# Reshaping a minibinder against a DUF3006 protein

A tyrosine closes the target sequence, offering an aromatic ring at the tip of a long, acidic tail. It belongs to a DUF3006 domain-containing protein, whose binding site also includes strands bearing nonpolar and basic side chains.

Target sequence: MAKEKTVVIVNVGVALQMFRLEDGSFAKVLPDEEVTLPASVLDLPGLRCLIAREEIEVKDDSATNRKIRAEMAKITKPDPWDSKSVKELEDGGEY

Starting binder, 77 residues in three helices: MLDLEQFGLDDEQQFVVEEYFEYIVRYRRETAGSDDPAEIRERTRAIIRAFVRNLRDNYDDADTERLRRVLVKLVRQ

The predicted pose of the binder on its target:
Amino acid sequence: MAKEKTVVIVNVGVALQMFRLEDGSFAKVLPDEEVTLPASVLDLPGLRCLIAREEIEVKDDSATNRKIRAEMAKITKPDPWDSKSVKELEDGGEY
Amino acid sequence: MLDLEQFGLDDEQQFVVEEYFEYIVRYRRETAGSDDPAEIRERTRAIIRAFVRNLRDNYDDADTERLRRVLVKLVRQ
């Protein structure tokens, strides 16, 4: 893997975020943590979703953040996990 | 302390589940006694939702649900 270009991403949300990298491993980004990664990560579906949700942003590149957010807004899909995950966290008696 | 072998997780699934579990435990410890318990519960749900969202692009719905249940079970202990 040639390292031609990198980006810095930052977790601007309140929760730990993880997403799969091209090599199959998972990136881990804590709230307020900045991570330098190959620019190709901006094509990763997990990271694009995080940028679209404004949980992660590309540092110092507001144009890229806006582009990805706009692209993801066009591809809004039904998400059965959004309605289930809140209820399922409460229904299991867990916690 | 964590026994993930009973859940049949592969190495990367185990890694992701362990990282979110450790994060939730540390978050609760750091906020114990200083924050509204309802807020802590809401934040825990937000963290688990983030976990599920990050997994959806990597696993099918059945595996994502299974991993969610594992994390919730660990948090409950």

Every structure and binding outcome here was computed, and none was measured. Each round changed the best binder so far, called the incumbent.

## Round 1: R41S and T44V

On helix 2, R41 lay against target Y95, while T44 had no stable partner. Predicted binding after these changes was better than at the start, making this the incumbent.

S41 hydrogen-bonded to the backbone of Y95, and binder V44, R45, I48 and V75 gathered around that tyrosine. A snug nonpolar pocket may explain the gain, though neither change was tested alone.

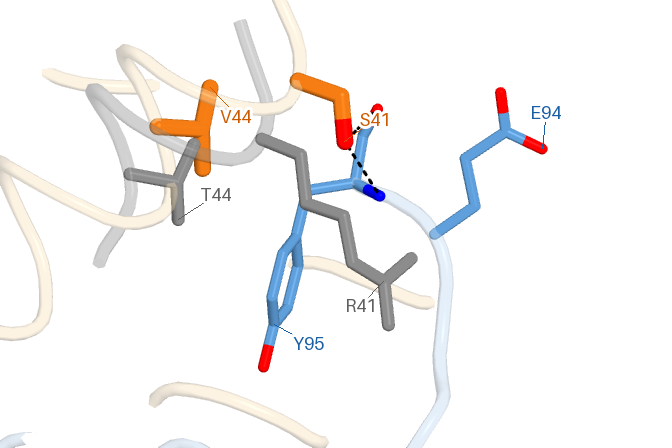
R41S and T44V beside target E94 and Y95, with old side chains gray, new ones orange and target residues blue. Each close-up shows one of several predicted models, with close polar atoms joined by dashes; some don't hold up in repeat predictions, and the text doesn't count them.

## Round 2: I48L and A50S

On helix 2, I48 touched target L89 and Y95, and A50 grazed target A15, L16 and Q17. As I read the prediction, the pair was a loss for binding.

S50 gained hydrogen bonds to target L16 and Q17, but L48 moved to target E90, and binder S41 and V44 released Y95. Isoleucine's shape probably suited the tyrosine pocket better.

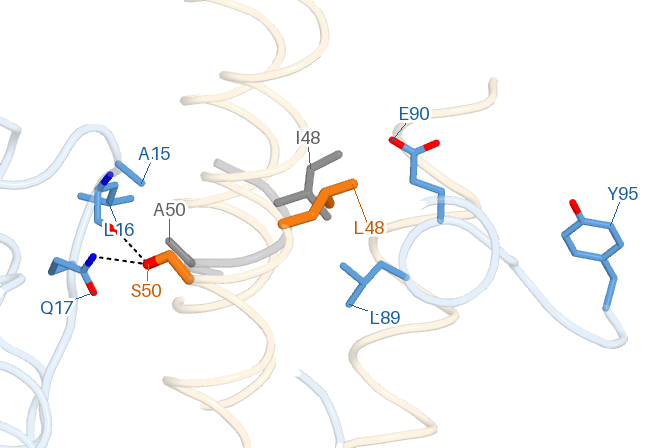
I48L and A50S with target L16, Q17, L89, E90 and Y95.

## Round 3: R26K and V52Y

R26 on helix 1 brushed target L30, and V52 on helix 2 rested on target S85. The pair was worth a look because it didn't move predicted binding. The incumbent stayed.

K26 found no lasting partner. Y52 reached target W81 as binder R56 left it, perhaps an even trade.

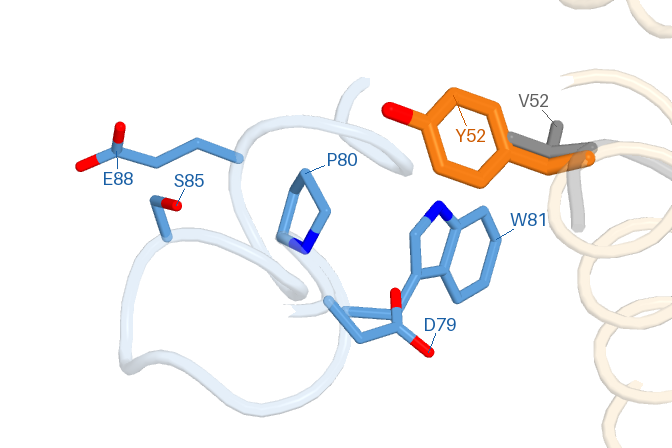
V52Y near target W81 and S85.

## Round 4: E12Q, I47L and R49K

E12 on helix 1 formed a salt bridge with target R20 and touched target F26. On helix 2, I47 and R49 met target A15 and L89, respectively. The variant kept its predicted affinity and was not adopted.

Q12 hydrogen-bonded to the backbone of F26, possibly offsetting the lost bridge. L47 retained A15, and K49 moved to target W81.

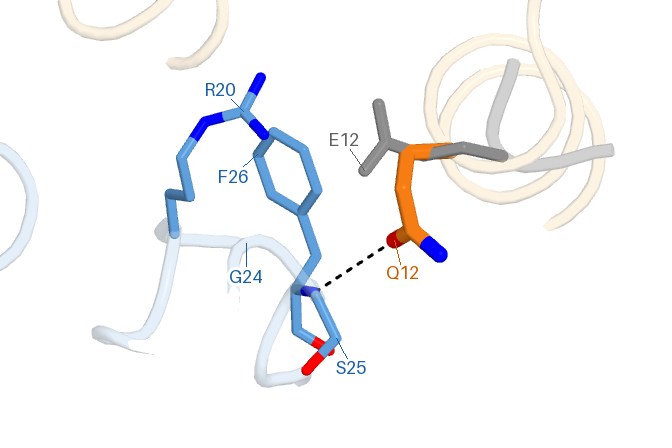
E12Q with target R20, S25 and F26.

## Round 5: R26Y and R45D

R26 skimmed target L30, while R45 on helix 2 touched target Y95 and hydrogen-bonded to the backbone of target G93. So here was the result: about the same modelled binding, and no new incumbent.

Neither new side chain engaged the target firmly, and binder S41 lost Y95. The contacts don't explain why this cost so little.

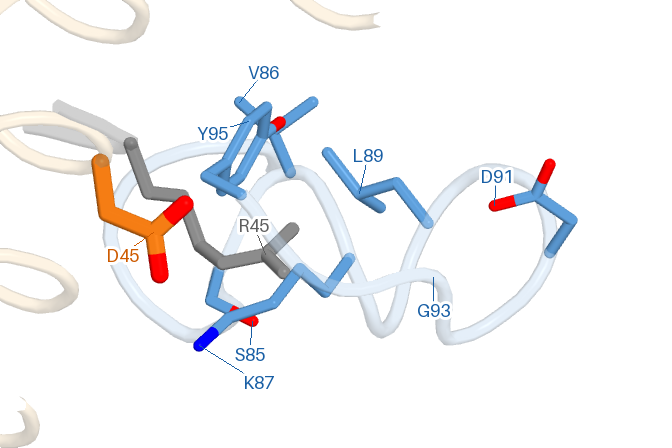
R45D near target S85, V86, G93 and Y95.

## Round 6: E12A, E19D and V44N

On helix 1, E12 paired with target R20, and E19 paired with target K28 while touching target M18. V44 sat against target Y95. Computed binding after these changes was worse than the incumbent's.

A12 gave up its salt bridge, the shorter D19 kept K28 but lost M18, and polar N44 left Y95. Any of these losses could have contributed.

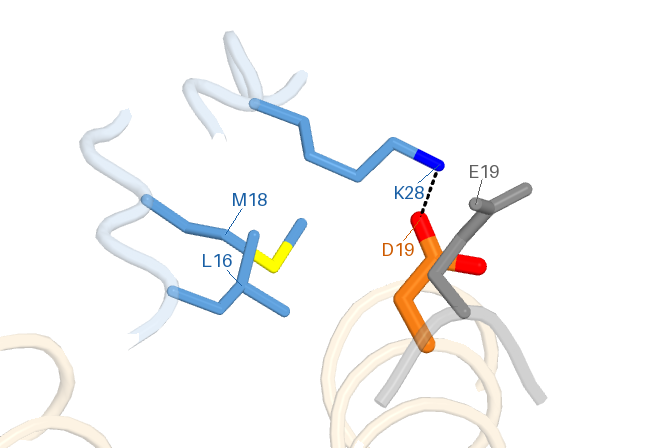
E19D with target L16, M18 and K28.

## Round 7: Y23F and A50S

Y23 on helix 1 nestled among target A15, L16, L30 and P31, while A50 only skirted target residues 15 to 17. The way I see it, this was a predicted gain for binding, and both changes were kept.

F23 held the same nonpolar patch, which may prefer a ring without a hydroxyl, and S50 hydrogen-bonded to target Q17. Either could have helped. Serine's presence here also points to I48L as the likelier problem in round 2.

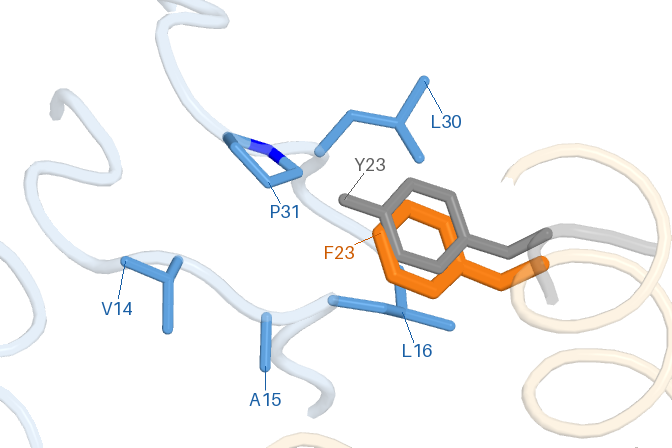
Y23F among target A15, L16, L30 and P31.

## Round 8: E12Q and Y59F

E12 engaged target R20 and F26, both of which Y59, in a binder loop, only grazed. This pair merited a look for leaving expected binding unmoved. Neither change was kept.

Q12 lost the salt bridge, but it, F59 and binder F15 all leaned on F26, which may have compensated.

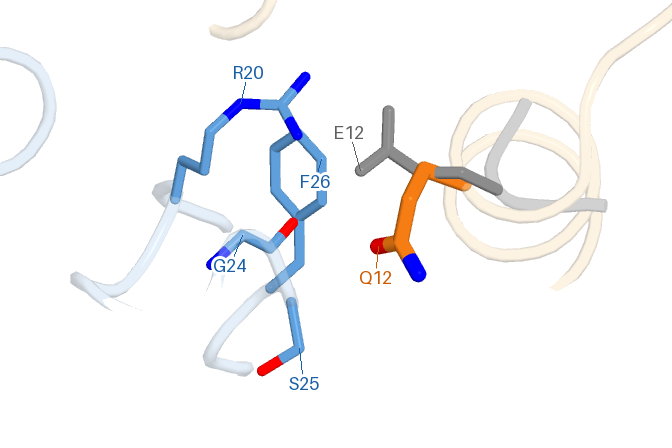
E12Q beside target R20 and F26.

## Round 9: Y20K and L67Q

Y20 on helix 1 lay across target L16 and M18 and hydrogen-bonded to the L16 backbone. L67 on helix 3 had no regular target contact. The variant lost a great deal of predicted affinity.

No reliable pose emerged, so the new contacts are unknown. Lysine may have put charge on a nonpolar surface, or glutamine may have weakened the binder's fold.

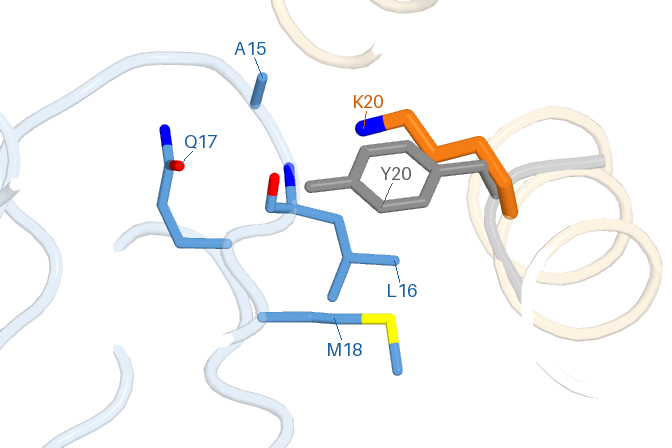
Y20K laid onto the incumbent's pose, near target L16 and M18.

## Round 10: V16L, R45Y and R56K

V16 on helix 1 touched target M18 and F26. On helix 2, R45 engaged target E90, G93 and Y95, and R56 engaged target D79, P80 and W81. Here was the upshot: predicted binding was about the same, and the incumbent stood.

The pose shifted. L16 kept its partners, Y45 moved to target K84, S85, V86 and L89, and K56 made only glancing contact. New hydrogen bonds to the M18 backbone may have balanced the lost salt bridges to E90 and D79.

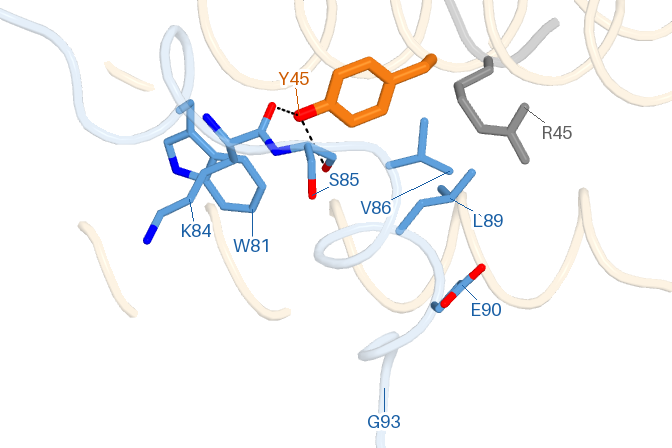
R45Y with target K84, S85, V86, L89 and E90.

## Round 11: V16I, F23L and R26D

Along helix 1, V16 met target M18 and F26, F23 covered target A15, L16, L30 and P31, and R26 brushed L30. Modelled binding afterward was far worse than the incumbent's.

I16 lost M18, L23 retained only L16, and D26 had no stable partner. Binder S41 and V44 also released target Y95. Leucine probably could not cover the ring's patch, although the other changes may share the blame.

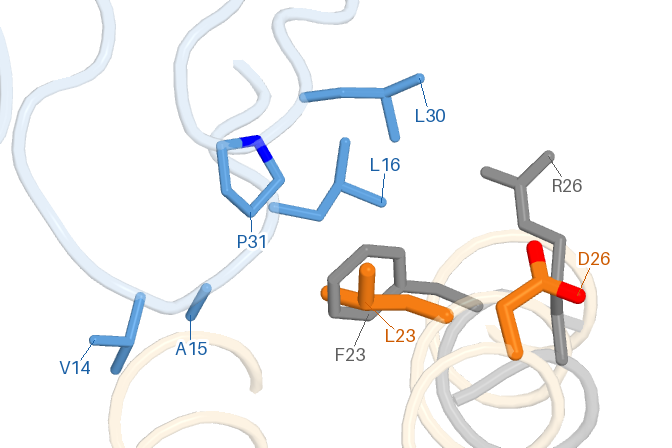
F23L and R26D near target A15, L16, L30 and P31.

## Round 12: E12N and V16S

E12 bridged to target R20, and V16 rested on target M18 and F26. To my eye, the prediction showed a loss for binding.

N12 touched F26 without the bridge, and S16 scarcely reached M18. Since other variants tolerated losing that bridge, a small polar residue at binder position 16 seems the likelier cause.

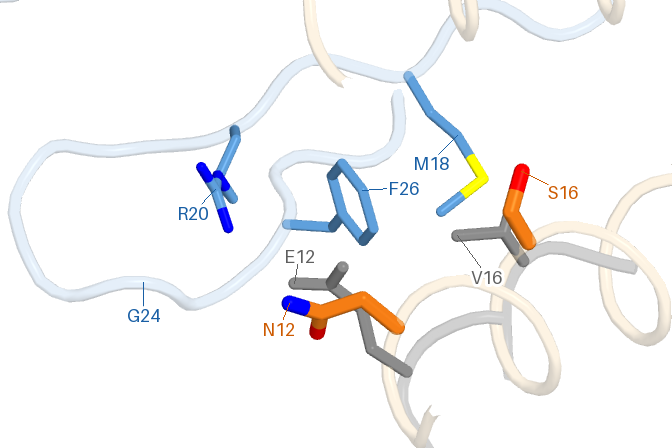
E12N and V16S with target M18, R20 and F26.

## Round 13: E19Q, R28W and V44I

E19 formed a salt bridge with target K28. R28 on helix 1 grazed target Y95, and V44 pressed against it. The trio was worth a look because it impaired predicted binding.

Q19 replaced the bridge with a hydrogen bond, and neither W28 nor I44 held Y95. Lost charge pairing and a crowded tyrosine pocket are both plausible reasons.

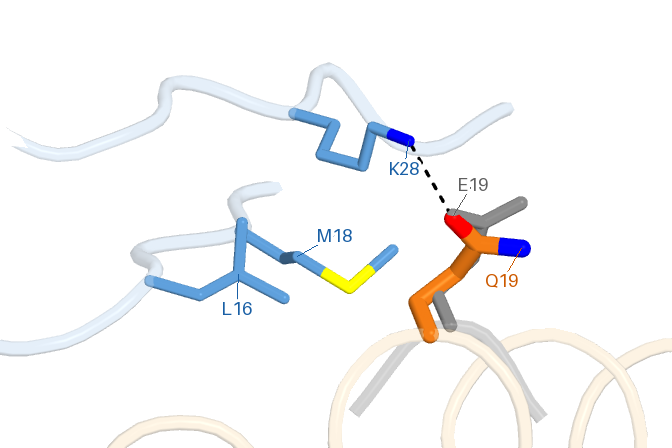
E19Q beside target M18 and K28.

## Round 14: E12L, D35L and R53L

E12 engaged target R20 and F26, while loop residue D35 had no lasting target contact. Binder R53 on helix 2 bridged to target D79 and D82 but also lay against the target's own R53. The variant gained predicted affinity and became the incumbent.

L12 kept F26, L35 stayed off the interface, and L53 touched target R53. Relieving repulsion between the arginines may have outweighed the lost salt bridges, but no change was isolated.

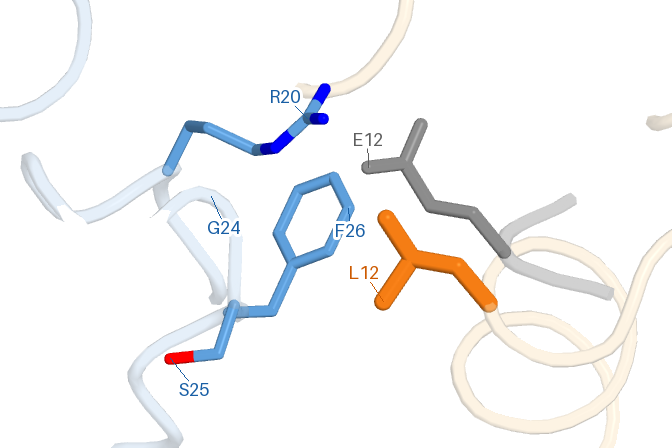
E12L with target R20 and F26.

## Round 15: L12E and F51T

L12 lay on target F26, and F51 on helix 2 had no steady partner on the target. So here was the deal: the variant was predicted to bind better, and it took over as incumbent.

E12 restored the bridge to target R20. T51 only grazed target A15, but nearby binder I47 reached target V14, and S50 hydrogen-bonded to target E55. The bridge, a resettled helix 2, or both could explain the gain.

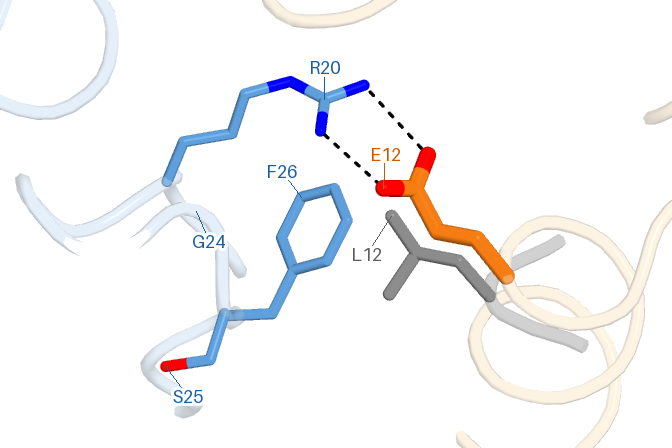
L12E with target R20 and F26.

## Round 16: V25Q and S41R

V25 on helix 1 made no consistent target contact, while S41 hydrogen-bonded to the backbone of target Y95. Predicted binding afterward was on par with that of the incumbent, which stayed.

Neither new residue held the target, though binder R49 gained a bridge to target D82. The serine's hydrogen bond therefore looked dispensable here.

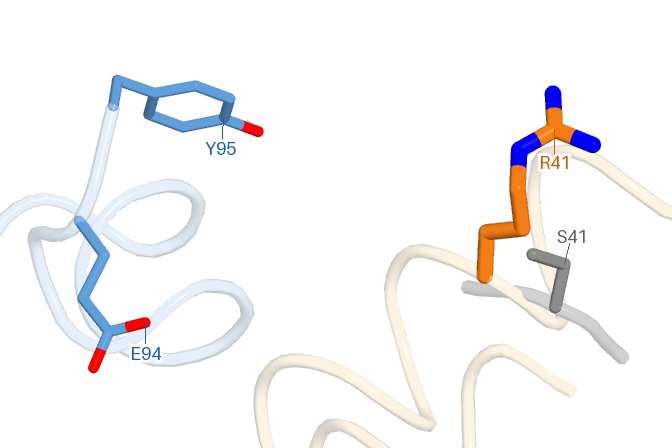
S41R beside target E94 and Y95.

## The resulting design

The best design came from round 15 and carried Y23F, D35L, R41S, T44V, A50S, F51T and R53L. It was predicted to bind far better than the start, with a confidently modelled interface.

Final sequence: MLDLEQFGLDDEQQFVVEEYFEFIVRYRRETAGSLDPAEISERVRAIIRSTVLNLRDNYDDADTERLRRVLVKLVRQ

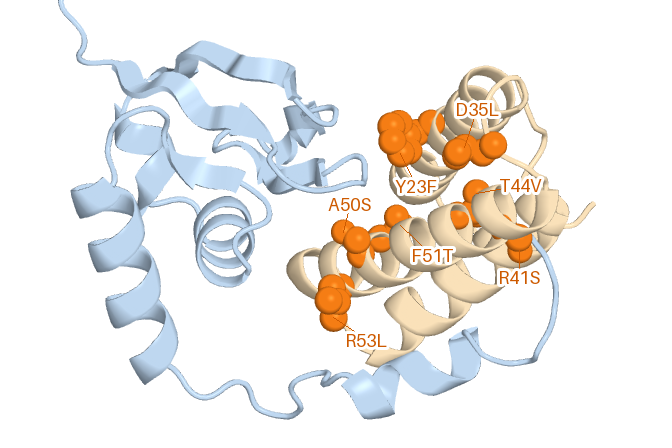
The final complex, with the target pale blue, the binder pale orange and side chains that differ from the start as orange spheres.

## What this target wants

On binder helix 1, the predictions favored aromatic rings at 20 and 23 and a nonpolar residue at 16, covering target A15, L16, M18, F26, L30 and P31. Glutamates at 12 and 19 matched target R20 and K28, with position 12 the more forgiving.

On helix 2, they favored V44 and I48 around target Y95, supported by V75 and R76 from helix 3. Serine suited position 50, beside target Q17 and E55, and leucine suited position 53, against target R53 and W81. Binder positions 41, 45, 49, 52 and 56 tolerated the alternatives tried.

Because changes came in groups, these preferences remain inferences. The predictions argued against removing the rings at 20 or 23, making 16 polar, shortening or neutralizing E19, and reshaping V44 or I48, even with a close chemical relative.